# Shaping a minibinder for the fumarate reductase iron-sulfur subunit

The target is the iron-sulfur subunit of a bacterial fumarate reductase, or possibly one domain of it. The site lies mainly on loops and short helices near its C-terminus, beside a few residues from earlier in the chain.

Target sequence: MQVTILKYDPTRDAEPHYKTYEVPWKKHMTVLEAIVYIHEKHEPVAFDYSCRGRVCGRCALMLNGEPAMACFTHVKNQRNTLEPLRGFPVIRDFIVDKSKVHDAIGRILTRVIEKPVTDRDKILAPMDPVLARKIGAIEWCCRCLSCVAACPVINEKKDQEKFIGPAGIVATALRYYDPFDEADRVSEAVQNGLFECIQCGRCNEVCPADEIEHLKIYAELRKVAKERGLKPKKK

Starting binder, 84 residues: GRRRRRRNRELARRLRRNRIFRRYFEERGEDIEEFLEEIENAENIDDVSELLKEQKELRRQYDSDDEEYRELRRDFYEVFRALA

Modelled complex:
């Protein structure tokens, strides 16, 4: 079978270029296995992975123009064109710089606690089961950023700096549901472009975690924002 | 409102005609018309939780290059946007 990779080494190449490799086909071969074969049998390819089980997010890339986790996605029967994850600066081959989004998520996920609870009975009290399920669902996020790569607002509009992207809003919701977090997470979501989302569902569609319902998260945050008068005015 | 219900009814009609959507229900022995009534009566995104699950399941079964699947994707998008 033929596998085409968008190759790029900034120390040698003026611009990225496609190369096609012959890879032995086998039933249930993953995209990651195809890349490993090319790396070992044809020529070095820069790529990342760890878990091989859809939990670390390092192997995310583009397969035939769609975000996919290489370790969790089977090669296609006819065409396999592999590109670095869309929307991020390319360091080399499949290695992209996710740091802008990952650092923003890290700042969002830091709890803000100004009035610590010291009552042991309150600390150990059971969490609201509805709230616990919402938190638990979001904790399946592996921060692969496939949702950002699929987002038309991020990739097709020039206001990317205003919209943090789906992964950032989902991270904000995790702290919004967090009973110990004291920050104004609804205002934070609005400031990071909650209302720039066109609610197309592409993020929900490509997310490897079945538990995360992006559109319901956005709808809840938008409803609260509107009730608080936080919706940005638009001409 | 009345405009949302009319729009939802039009969107349900489009879903009814999509062969991938129909096949999904036929293979499961499920009543597609009962499900389409839920879409017609939906007032917000919380009312279509099952559609969100079906979108993910169908994505796993169909190639993103499949033109009929791409059409279904657009229909899902219009449902979600109407409930925003």

Every structure and binding effect here is computed, not measured. Each variant makes one substitution in the incumbent, the best binder so far. The first incumbent is the starting design, which has no reliable modelled pose on the target.

## 1. I45→H

Q: Binder I45 sits in a loop, with no assignable contacts. Would I45→H strengthen the predicted grip?

A: No, it weakens it. The pose remains uncertain, so contacts offer no explanation.

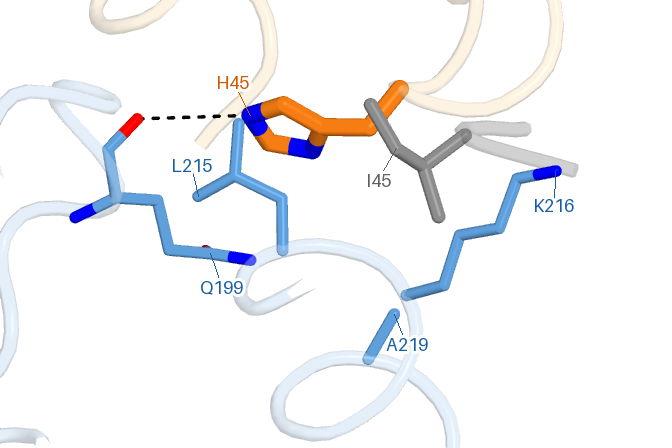
I45→H near target Q199, L215, K216 and A219, with the old side chain gray, the new one orange and target residues blue. These views use one predicted model apiece and draw its polar contacts as dashes; some don't hold up in repeat predictions, and the text doesn't count them.

## 2. R59→Y

Q: Binder R59, in helix 4, has no established partner. How would R59→Y change the interaction?

A: It is expected to weaken it. Trading a flexible cation for a large aromatic ring still yields no dependable pose.

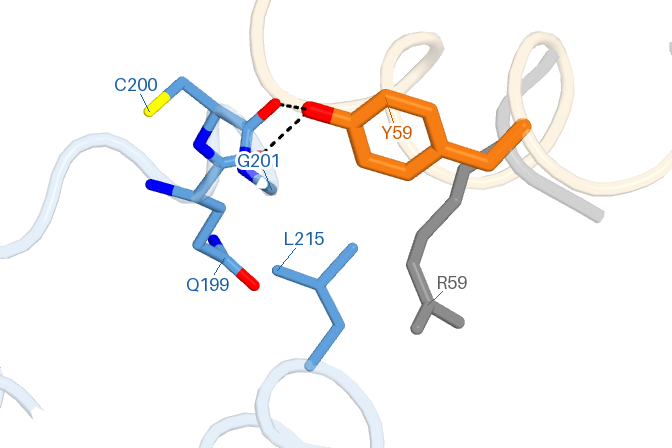
R59→Y near target Q199, C200, G201 and L215, with the old binder overlaid on the new pose.

## 3. R73→Y

Q: Binder R73, in helix 5, also lacks known contacts. Is R73→Y predicted to strengthen or weaken binding?

A: To weaken it. The binder again fails to settle, leaving the cause open.

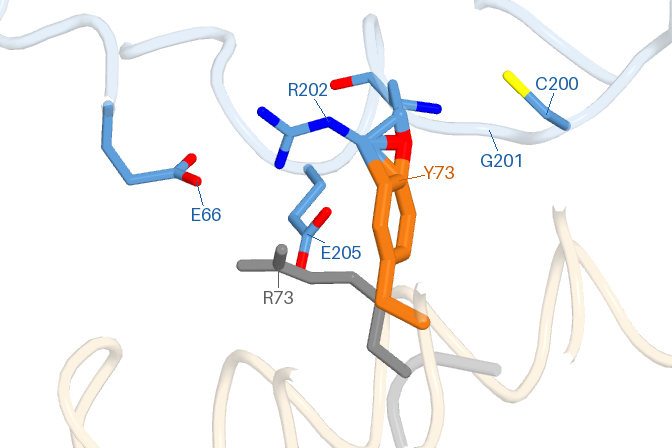
R73→Y near target E66, C200, G201, R202 and E205.

## 4. R59→H

Q: Binder R59 still has no defined contacts. Does R59→H make a better, worse or equivalent binder?

A: A far better one, by prediction, and it becomes the incumbent. A credible pose appears, with H59 against target E66, E205 and V206. A compact polar ring may fit where the longer arginine and tyrosine do not.

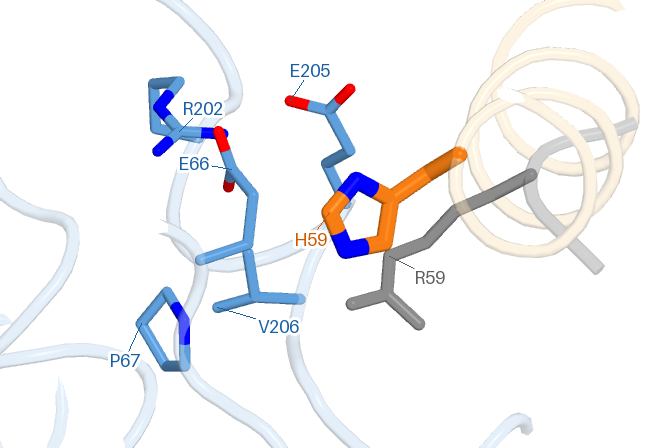
R59→H with target E66, P67, R202, E205 and V206.

## 5. D63→L

Q: Binder loop residue D63 hydrogen-bonds to target N64 and forms a salt bridge with target R79. Can I order D63→L without expecting to lose binding?

A: No, predicted binding drops sharply. The pose becomes unreliable, probably because leucine can supply neither polar interaction.

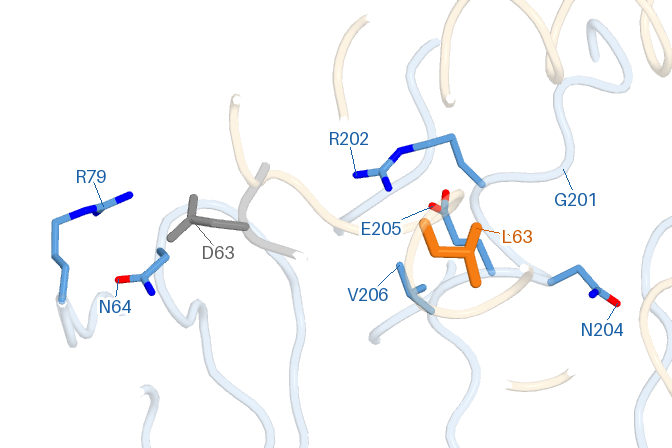
D63→L overlaid on the earlier pose, with target N64, R79, R202 and E205.

## 6. K56→F

Q: Binder K56, in helix 4, hydrogen-bonds to the target backbone at N204 and C207 and lies against target E205 and D210. Does binding get worse or better with K56→F?

A: Much worse, the prediction says, and no clear pose survives. Phenylalanine has no donor for backbone carbonyls and likely suits these acidic surroundings poorly.

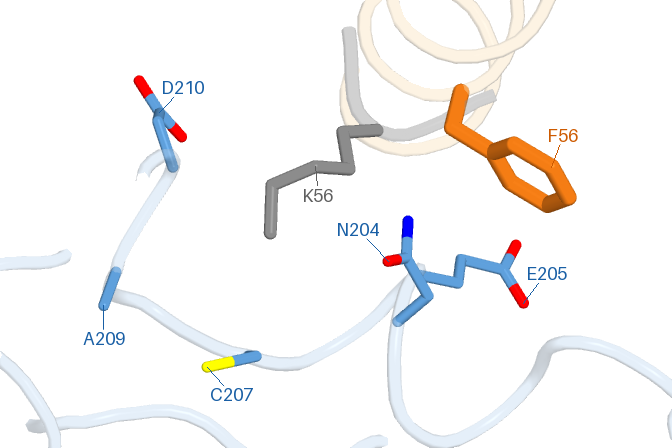
K56→F overlaid on the earlier pose, with target N204, E205, C207 and D210.

## 7. Q55→K

Q: Binder Q55, in helix 4, rests against target E205. Would Q55→K tighten the grip?

A: No, the modelled grip weakens. K55 gains a salt bridge with target E205 and hydrogen bonds to the target backbone at C200 and G201. Binder K56 and H59 also gain polar contacts, but K56 loses its bond to the backbone of target N204. That loss, or the cost of burying a charge, may outweigh the gains.

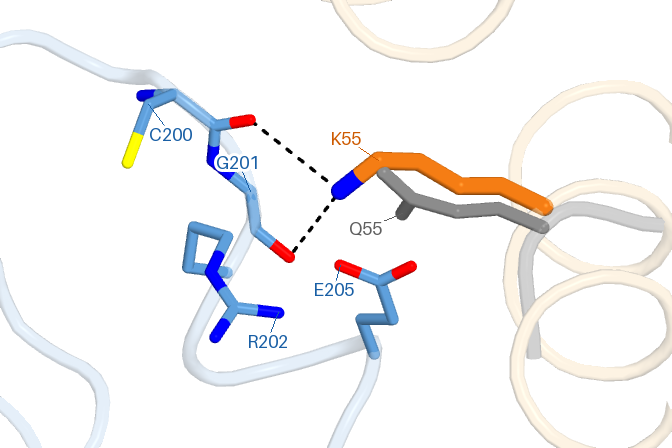
Q55→K with target C200, G201, R202 and E205.

## 8. S64→Y

Q: Binder loop residue S64 hydrogen-bonds to the backbone of target N64 and touches target E66. How would S64→Y change the interaction?

A: It would greatly weaken it, as computed. The pose is no longer dependable, suggesting that tyrosine is too bulky here.

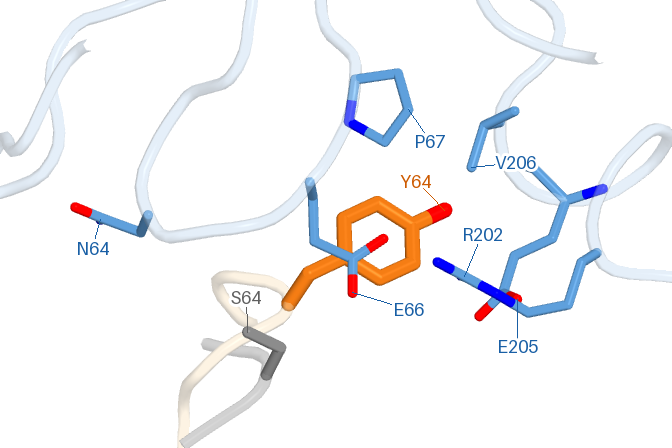
S64→Y overlaid on the earlier pose, with target N64, E66 and P67.

## 9. Q55→L

Q: Binder Q55 still lies against target E205. Is Q55→L predicted to strengthen or weaken binding?

A: To weaken it severely, leaving no trustworthy pose. With lysine also falling short, this position seems to prefer a polar but neutral side chain.

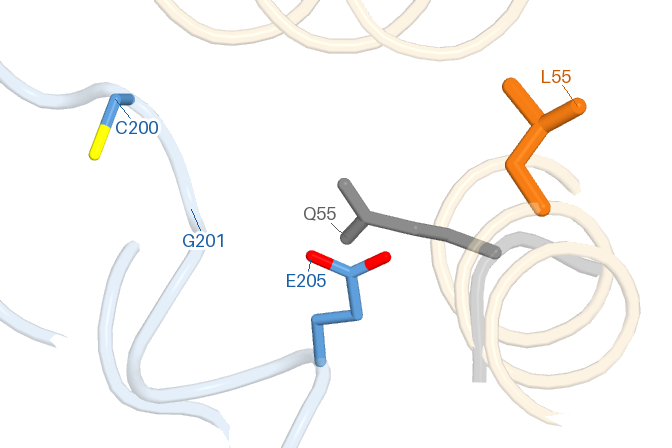
Q55→L overlaid on the earlier pose, with target C200, G201 and E205.

## 10. F80→M

Q: Binder F80, in helix 5, packs against target L215. Is F80→M better, worse or equivalent?

A: Worse, by prediction. M80 keeps that contact and reaches target G201, while binder K56 gains a salt bridge with target D210. The contacts do not explain the decline, though a rigid ring may pack better than a flexible chain.

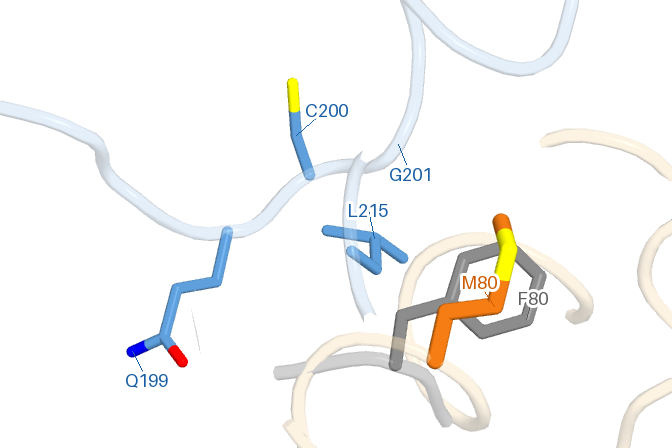
F80→M with target Q199, C200, G201 and L215.

## 11. R81→Q

Q: Binder R81, in helix 5, only grazes target I198, Q199 and C200. Can I order R81→Q without expecting to lose binding?

A: Yes, predicted binding improves, and this is the new incumbent. Q81 hydrogen-bonds to the backbone of target I198. Binder L52 now packs against target N204 and bonds to it through its own backbone, and binder Q55 bonds to the backbone of target G201. The shorter, neutral amide may let both helices seat more closely.

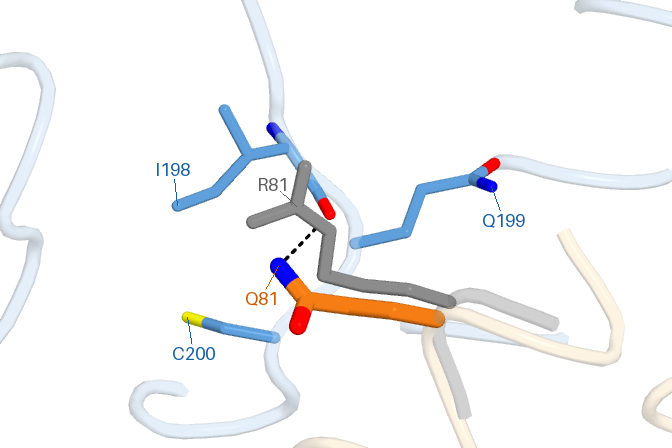
R81→Q with target I198, Q199 and C200.

## 12. L52→F

Q: Binder L52, in helix 4, touches target N204 and K216, with a backbone hydrogen bond to the former. Does binding get worse or better with L52→F?

A: Worse, according to the prediction. F52 also reaches target L215, but hydrogen bonds are lost from binder H59 to target E205 and from binder R60 to the backbone of target C207. The larger ring may nudge the helix out of place.

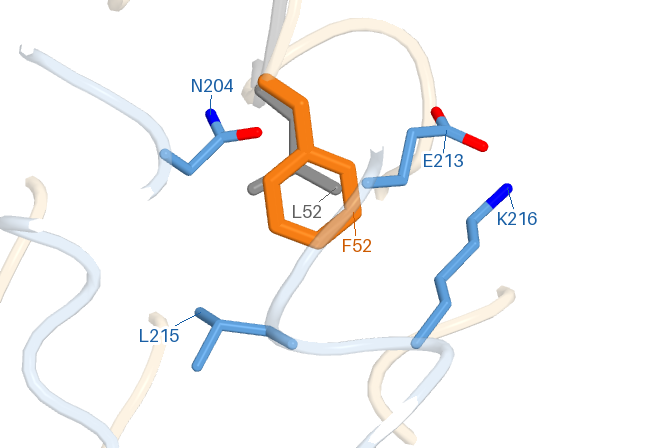
L52→F with target N204, E213, L215 and K216.

## 13. Y77→A

Q: Binder Y77, in helix 5, lies against target C200 and R202 and hydrogen-bonds to target E205. Would Y77→A strengthen the grip?

A: Yes, the computed grip strengthens, and the substitution is kept. A77 touches only target C200, and binder R60 loses its bond to the backbone of target C207. Lost contacts cannot explain the gain, but removing the ring may relieve crowding.

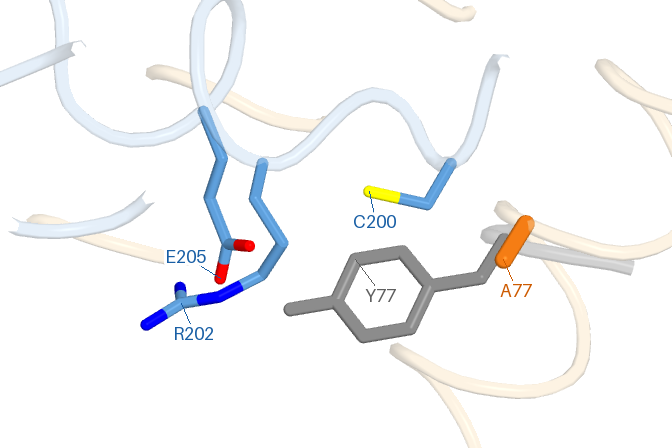
Y77→A with target C200, R202 and E205.

## 14. S64→T

Q: In the incumbent, binder S64 simply rests against target E66. How would S64→T change the interaction?

A: It is predicted to strengthen it, so T64 is carried forward. T64 keeps the same contact, and binder H59 switches its hydrogen bond from target E205 to target E66. Binder K56 gains a bond to target N204, and binder L52 reaches target E213. Threonine may steady the loop without tyrosine's bulk.

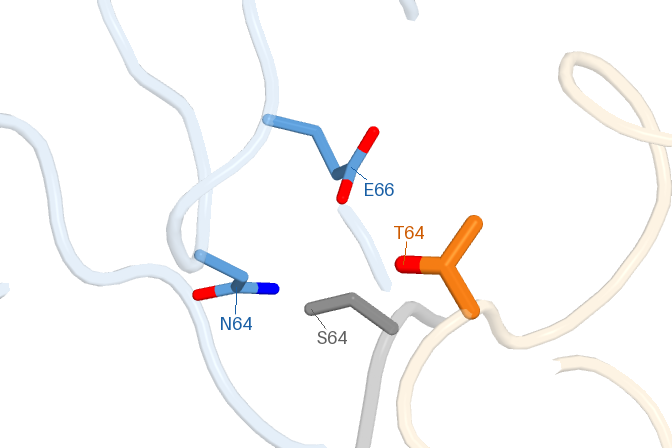
S64→T with target N64 and E66.

## 15. D46→Y

Q: Binder loop residue D46 just brushes target K216. Is D46→Y predicted to strengthen or weaken binding?

A: To weaken it. Y46 lies against target K216 and hydrogen-bonds to its backbone, but binder Q81 loses its packing with target Q199. Giving up a negative charge near the lysine may also cost something.

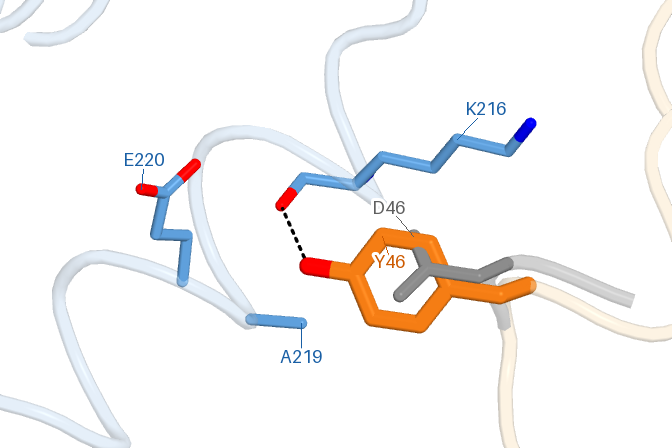
D46→Y with target K216, A219 and E220.

## 16. R28→E

Q: Binder R28, in helix 2, makes no lasting contact with the target. Is R28→E better, worse or equivalent?

A: Far worse, by prediction. E28 makes no steady contact either, yet binder K56 loses hydrogen bonds to target N204 and the I212 backbone, gaining one to the C207 backbone. The charge reversal may disturb the binder's fold or its long-range attraction to the target.

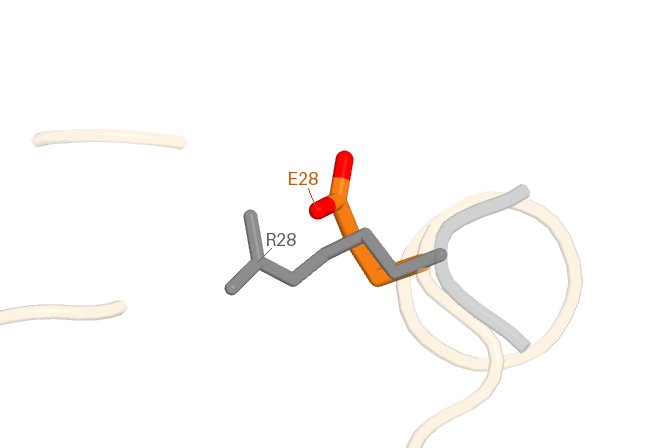
R28→E, with no target residue close enough to draw.

## 17. H59→N

Q: Binder H59 hydrogen-bonds to target E66 and packs against target E66, E205 and V206. Can I order H59→N without expecting to lose binding?

A: No, predicted binding drops. N59 bonds to both glutamates but no longer touches target V206. Binder K56 gains contacts, while binder L52 leaves target E213 and K216, and binder Q55 loses its bond to the backbone of target G201. Asparagine probably fills this space less well than histidine.

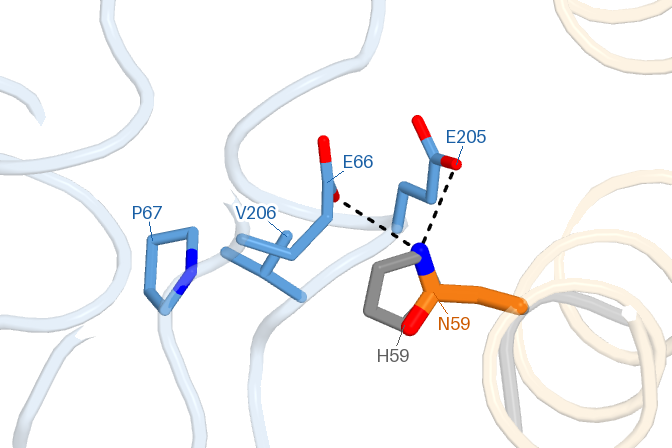
H59→N with target E66, P67, E205 and V206.

## What this target wants

The best design carries R59→H, S64→T, Y77→A and R81→Q. It has a well-defined modelled interface and is predicted to bind far better than the start.

Final binder: GRRRRRRNRELARRLRRNRIFRRYFEERGEDIEEFLEEIENAENIDDVSELLKEQKELHRQYDTDDEEYRELRRDFAEVFQALA

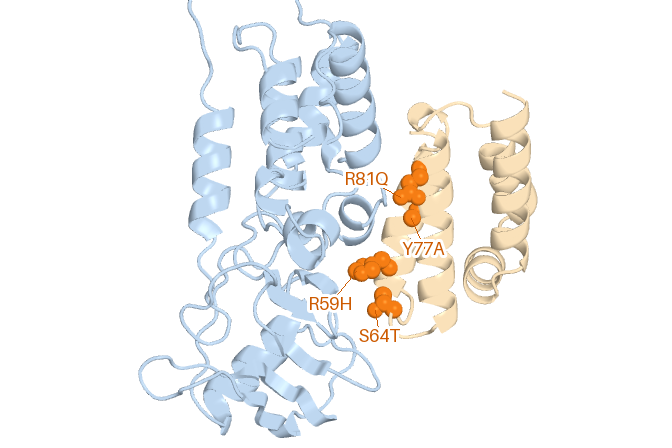
The final complex, with the target pale blue, the binder pale orange and side chains that differ from the start as orange spheres.

On binder helix 4, the predictions favor leucine at 52, a neutral amide at 55, lysine at 56 and histidine at 59. K56 bonds to the target backbone at N204, A209 and I212, while H59 meets target E66, E205 and V206. Binder R60 pairs with target D210.

In the following binder loop, they favor threonine at 64 and acidic character nearby to meet target R79, a role D65 fills in the final model. On helix 5, they favor arginine at 73 for target E66 and E205, alanine at 77 against target C200, phenylalanine at 80 against target L215, and glutamine at 81 for the backbone of target I198.

They disfavor large aromatics at binder positions 46, 52, 56, 59, 64, 73 and 77, leucine at 55 or 63, and charge reversal at 28. Extra contacts alone do not ensure better predicted binding, so judge each substitution by its effect across the whole interface.